The starting design is a 70-residue helical minibinder that rests two helices and a loop against an RNA methyltransferase.

Target sequence: MRKLKTIEMHRLSVDEFKSASKMPLIVVLDNVRSLYNVGSVFRSADAFRVEAVWLCGVTGCPPNAEIQKTALGGEDSVDWRYFKDTEDAVRELHDKGYFVWSVEQVEGSTKLQDLNVGDGTACAVILGNEVKGVQQSVVDMSDGCIEIPQFGTKHSLNVSVTAGIVVWEFAKQLVIGKK

Starting binder: QETPVDRAIKKAYLKANPAEQAELLRLAREKDRLLRKHGGVASRMPPADYKRYVETLKAIKRMVMLQAAR

The predicted pose of the binder on its target:
């Protein structure tokens, strides 16, 4: 097996990204504290052509040098918006007719491996604060909850790692699996 | 204008058996009834109606997931 060189891998320019069709997924960050985690989410969102990243509450916004260190320009390609209150973001998603998922360990959650998004749907996934998770009021407003089963010694995953796993699963079902 | 939820309902309906089709229509009608009551804008709903609207969306999503698994 040979490693591919950068020139052999197809990449979009920012302008090409802006005009390309997007995966019908909005990633919502509910009071994420770390700018490095925010930037890492942008990088995953760019990689899979996520429709937008919505930044809520205390979540930092571009332009920001610490975001750029992990986003590596993804914040310039992926559309984003700011909401002071995450509840208002959820209400707007419902007005748009999106299915809203909170990523949280709650009773009655859907395990990620059991998720079936359905052809033609548009979704949002909400990721929460590094310490507190997704606000209970936001969980209550969500159409469902997704959890990633964990079998190790830790009680949670880093929020940007969680985002990468979830975004991949949606991409698999909404984009890759449809070819 | 057709929303993503409306599109998902139509696609699930085409795969559903008659009993599931009847339930999808019932849920879609309740969703639309709640929206029409509040000017087509879910964010205008009083708390009780919004809670019922979210419960209706949860039921729709569950059925969409079931059809997608088939």
């Amino acid at each position: 097996m040979r490693k591919l060189k950068t020139i052999e891998m197809h990449r979009l320019s920012v302008d090409e990204f802006k005009s390309a069709s997007k995966m019908p997924l909005i990633v919502v960050l509910d009071n994420v504290r770390s700018l490095y985690n925010v930037g890492s989410v942008f990088r995953s969102a760019d990689a899979f052509r996520v429709e937008a990243v919505w930044l809520c509450g205390v979540t930092g916004c571009p332009p920001n040098a610490e975001i750029q260190k992990t986003a590596l320009g993804g914040e310039d390609s992926v559309d984003w918006r700011y909401f002071k209150d995450t509840e208002d973001a959820v209400r707007e998603l419902h007005d748009k007719g999106y299915f809203v998922w909170s990523v949280e360990q709650v009773e009655g959650s859907t395990k990620l491996q059991d998720l079936n998004v359905g052809d033609g749907t548009a979704c949002a996934v909400i990721l929460g604060n590094e310490v507190k998770g997704v606000q209970q009021s936001v969980v209550d407003m969500s159409d469902g909850c997704i959890e990633i089963p964990q079998f190790g010694t830790k009680h949670s995953l880093n929020v940007s790692v969680t985002a990468g796993i979830v975004v991949w699963e949606f991409a698999k079902q909404l984009v890759i699996g449809k070819k | 204008q057709e929303t993503p939820v409306d599109r998902a309902i139509k696609k699930a309906y085409l795969k559903a058996n008659p009993a599931e089709q009847a339930e999808l229509l019932r849920l879609a009608r309740e969703k639309d009834r709640l929206l029409r009551k509040h000017g087509g804008v879910a964010s205008r709903m009083p708390p009780a109606d919004y809670k019922r609207y979210v419960e209706t969306l949860k039921a729709i999503k569950r059925m969409v997931m079931l059809q997608a698994a088939r």

All structures here are modeled, so every effect on binding is a prediction rather than a measurement.

In binder helix 1, P4 lies against target G97, Y98 and A122, while V5 forms a backbone hydrogen bond with G97. Binder V5 and A8 cover target F99, and K11 reaches target D119 and G120. From the binder's loop, A42 and S43 hydrogen-bond to target D95. Helix 3 sets Y50 and L57 beside target H94, and K61 and M65 against target W101, with K61 also forming a salt bridge to target D143.

The first candidate combines Y53->F and A59->K in helix 3 and ranks far higher than the start. Tyrosine only grazes target H94, whereas phenylalanine settles against it, perhaps fitting more easily without the hydroxyl. Position 59 makes no lasting target contact in either form, and binder K61 loses its salt bridge. Neither mutation can be credited alone, and both enter the running best.

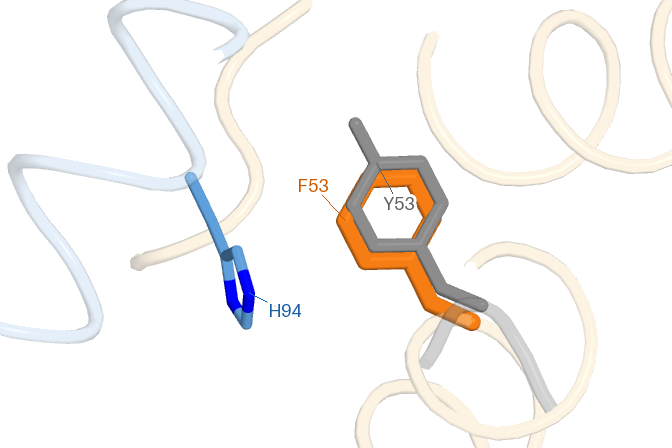
Y53->F beside target H94, with the old side chain gray, the new one orange and the target blue. Dashes in these pictures mark polar contacts in a single prediction; some don't hold up in repeat predictions, and the text doesn't count them.

In the loop, S43->E is predicted to impair binding severely. Serine touches target R91 and hydrogen-bonds to D95 through both backbone and side chain. The glutamate variant cannot be placed reliably, but a longer, negative side chain beside an aspartate is a plausible source of trouble.

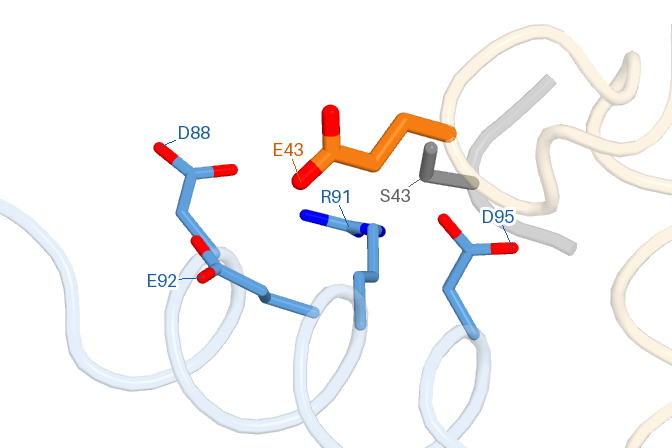
S43->E with target D88, R91, E92 and D95.

P4->W, in helix 1, ranks far below the running best. Tryptophan keeps proline's contacts with target Y98 and A122 and reaches target P24, G120 and T121, but it leaves G97, and binder K11 loses target G120. The bulky ring may disturb the seating of a helix end that suits compact proline.

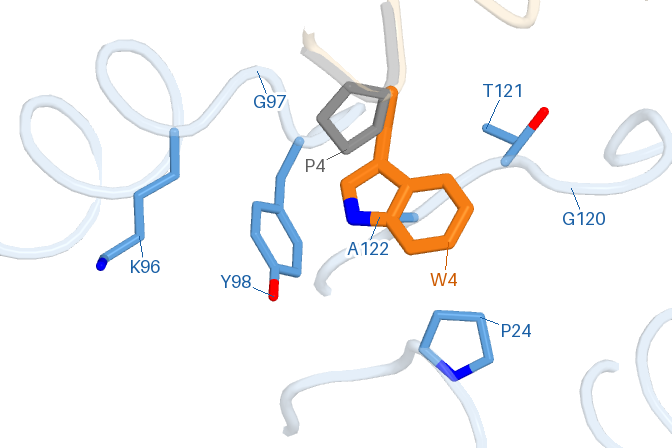
P4->W with target P24, G97, Y98 and G120 to A122.

The loop mutation A42->Y is expected to hurt greatly. Alanine nestles against target H94 while its backbone bonds to D95. With tyrosine, the complex has no dependable arrangement, so a lack of room for the ring is only an inference.

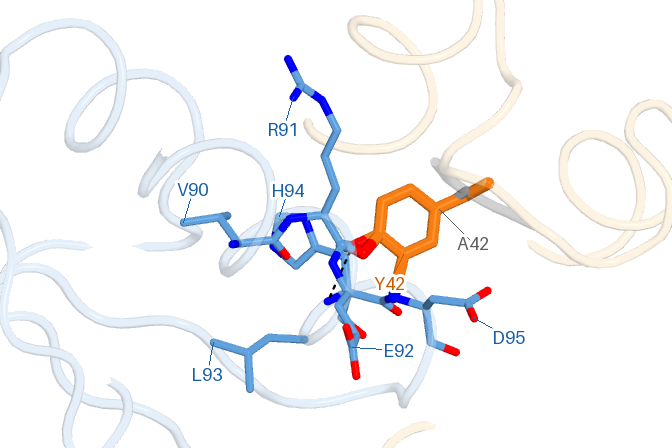
A42->Y along target residues V90 to D95.

Back in helix 1, P4->E is far inferior by the score. No trustworthy placement emerges to show what becomes of proline's contacts with target G97, Y98 and A122. Together with the tryptophan result, this suggests that the site favors a small, rigid, nonpolar residue.

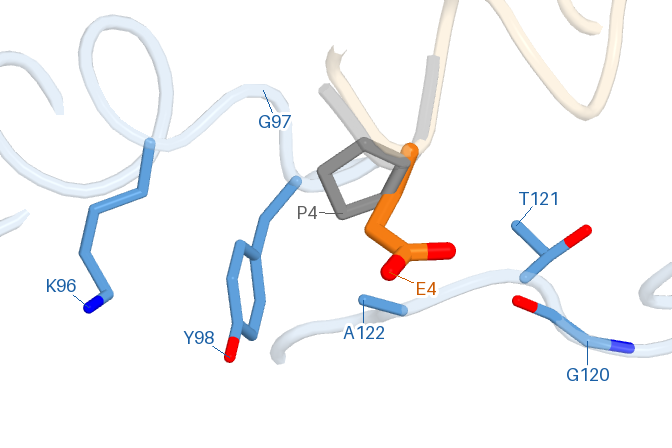
P4->E with target K96 to Y98 and G120 to A122.

Next door, V5->S ranks lower. Serine retains the backbone bond to target G97 and the contacts with G97 and F99, and binder T3 now touches G97 too. The contacts alone do not explain the drop, though a small polar group probably covers F99 less well than valine does.

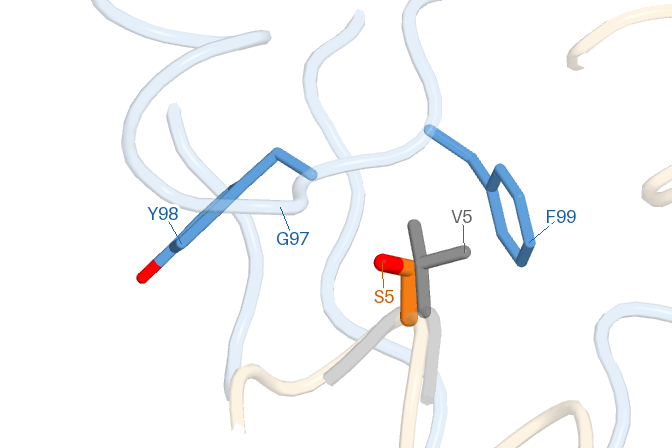
V5->S beside target G97, Y98 and F99.

V41->K, in the loop, is predicted to improve binding substantially. Valine scarcely reaches target D95, while the longer lysine lies against it. A positive charge near this aspartate is likely favorable, although no salt bridge appears. K41 joins the running best.

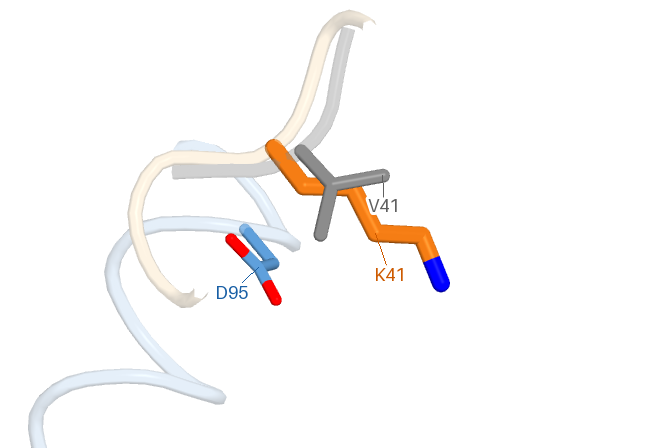
V41->K beside target D95.

The candidate carrying V5->K ranks about level with that design. Lysine preserves valine's interactions with target G97 and F99, presumably covering the ring with its hydrocarbon stem, and adds a hydrogen bond to the Y98 backbone and a salt bridge to D143. Other contacts come and go: binder A8 meets target F99, for example, while binder P4, K11 and K41 release target G97, D119 and D95, respectively. Gains and losses may cancel, and valine stays.

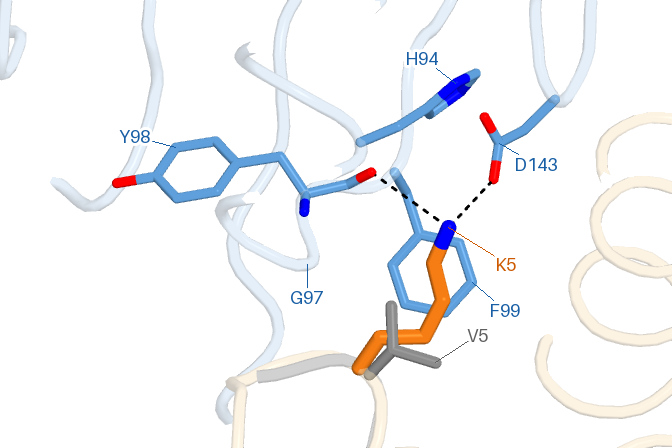
V5->K with target H94, G97, Y98, F99 and D143.

Pairing S43->T in the loop with K61->M in helix 3 leaves predicted binding essentially unchanged. Threonine, which also bears a hydroxyl, keeps serine's hydrogen bonds to target D95. Methionine stays on target F99 and W101 but gives up lysine's contact with D143. The mutations could be individually neutral or could offset each other, and neither is kept.

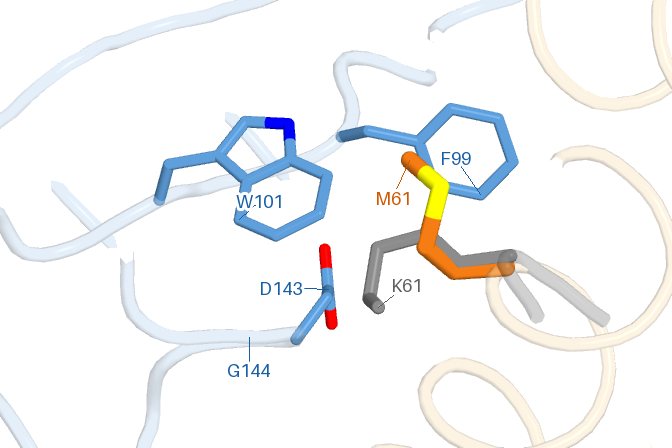
K61->M with target F99, W101, D143 and G144.

R7->G in helix 1, together with Y50->W in helix 3, ranks far lower. Glycine loses arginine's faint contact with target G120. Tyrosine hydrogen-bonds to target H94 and touches R91 and M141, but the binder now shifts, leaving tryptophan by target P24 and G120. Binder K61 regains its salt bridge, while K11, K41 and L57 each lose a contact. The larger ring may not fit the original site, or glycine may loosen helix 1.

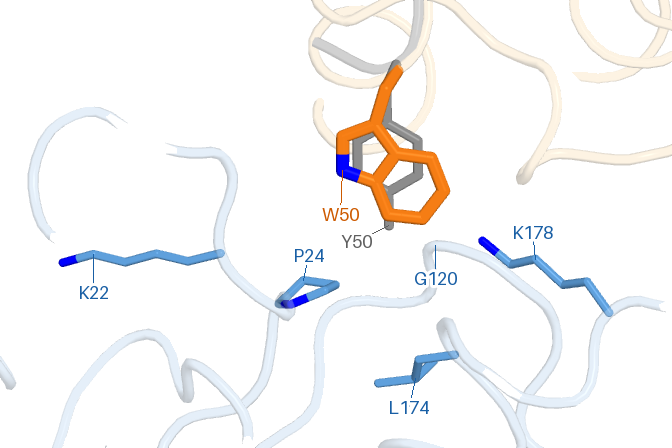
Y50->W near target K22, P24, G120, L174 and K178, with the old binder laid onto the new pose.

The combination of K11->W and M65->R is expected to hurt considerably. In helix 1, tryptophan hydrogen-bonds to target D119 but lacks lysine's contact with G120. In helix 3, arginine exchanges methionine's packing against target W101 and L115 for a bond to the D114 backbone. Losing nonpolar cover, or the positive charge near D119, may outweigh the new hydrogen bonds.

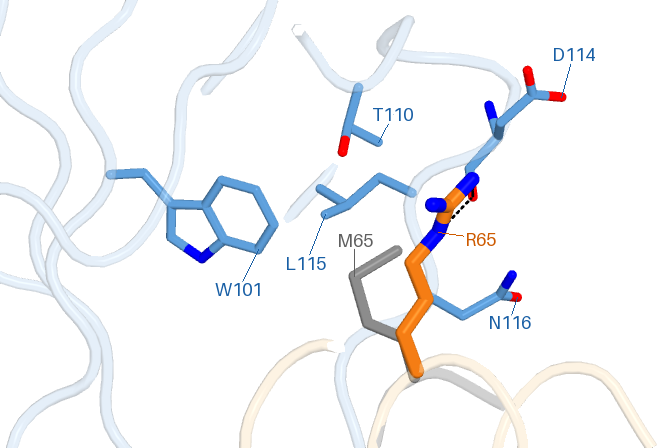
M65->R with target W101, T110, D114, L115 and N116.

A candidate with R7->Y and K11->Q, both in helix 1, is inferior by the score. Tyrosine rests on target G120 more fully than arginine does, but glutamine loses G120 and only brushes D119. Removing positive charges near that aspartate could be the cost, though the effects of the two mutations cannot be separated.

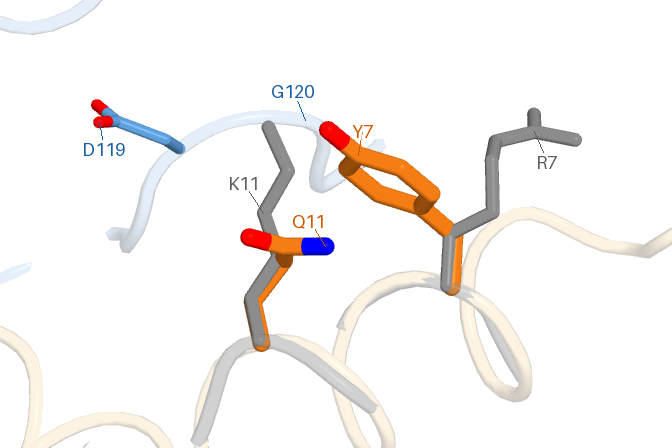
R7->Y and K11->Q beside target D119 and G120.

In helix 3, L57->N with M65->T is predicted to impair binding sharply. Asparagine hydrogen-bonds to target D143 but abandons leucine's contact with H94. Threonine touches target N116 instead of W101 and L115. Even a new salt bridge from binder K15 to target D119 does not compensate, suggesting that one or both sites need a larger nonpolar side chain.

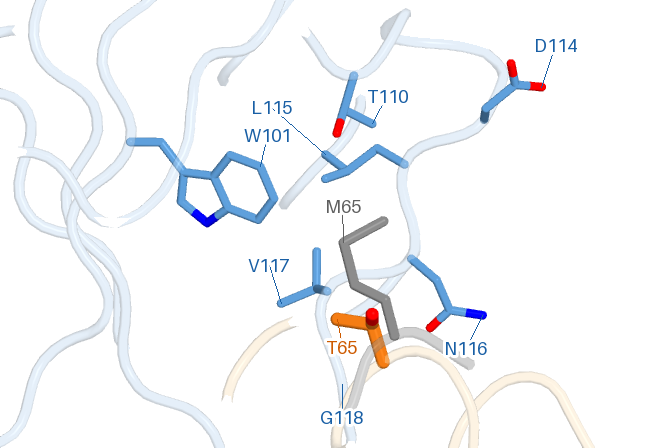
M65->T with target W101, T110 and D114 to G118.

K61->L, on its own, ranks higher. Leucine touches the same target residues as lysine, F99, W101 and D143, and in helix 1, P4 and V5 gain contact with target Y98 and A8 with F99. Lysine has no salt bridge in the running best, so a nonpolar residue may suit these aromatic rings better. Shape may matter too, since methionine brings no gain when paired with S43->T. L61 is carried forward.

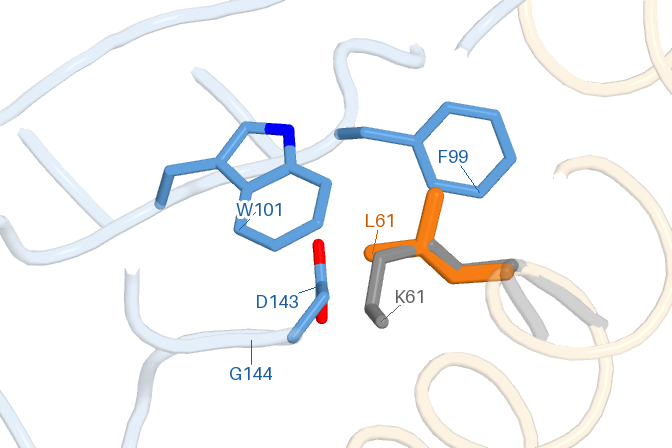
K61->L with target F99, W101, D143 and G144.

Earlier in the same helix, Y50->Q is expected to hurt. Tyrosine lies against target R91, H94 and M141 and hydrogen-bonds to H94. Glutamine merely skims H94 and M141, and binder S43 loses target R91. A flexible amide apparently cannot replace the broad ring and its hydroxyl.

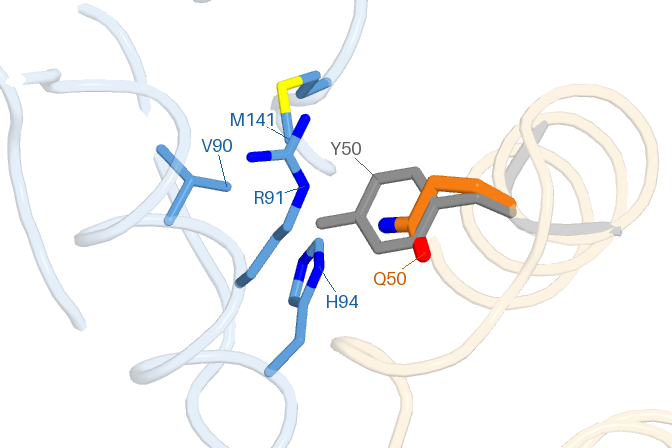
Y50->Q with target V90, R91, H94 and M141.

The best design overall carries V41->K, Y53->F, A59->K and K61->L. It ranks far above the start, and its interface is predicted with confidence.

Final binder: QETPVDRAIKKAYLKANPAEQAELLRLAREKDRLLRKHGGKASRMPPADYKRFVETLKKILRMVMLQAAR

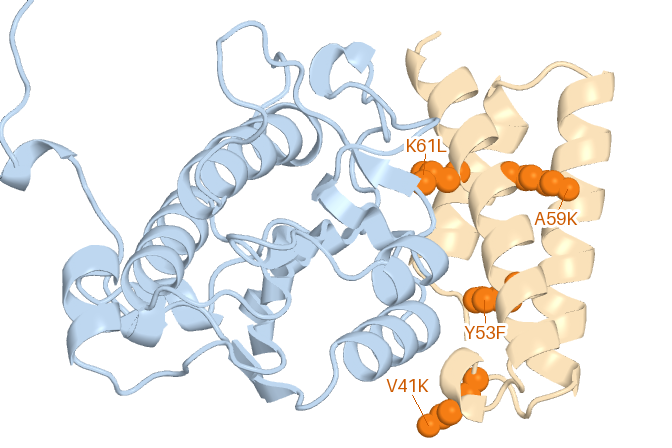
The final complex, with the target pale blue, the binder pale orange and the side chains that differ from the start as orange spheres.

For this target, the predictions favor nonpolar cover over F99 and W101, supplied by binder V5, A8, I60, L61 and M65. Helix 1 is best seated with compact P4 and a backbone bond from position 5 to target G97; lysine is tolerated at 5, while serine is disfavored. Around target D95, the preferred loop offers lysine at 41, a small residue at 42 and a short hydroxyl side chain at 43. Around target H94, the predictions favor Y50, F53 and L57, although the evidence for the last two, as for K11 and M65, comes from paired mutations.

The changes to avoid are bulky rings at binder positions 4 and 42, glutamate at 4 and 43, glutamine at 50, and probably polar residues at 57 and 65 or loss of the charge at 11. An added hydrogen bond or salt bridge is not expected to help when it comes at the expense of well-fitted packing.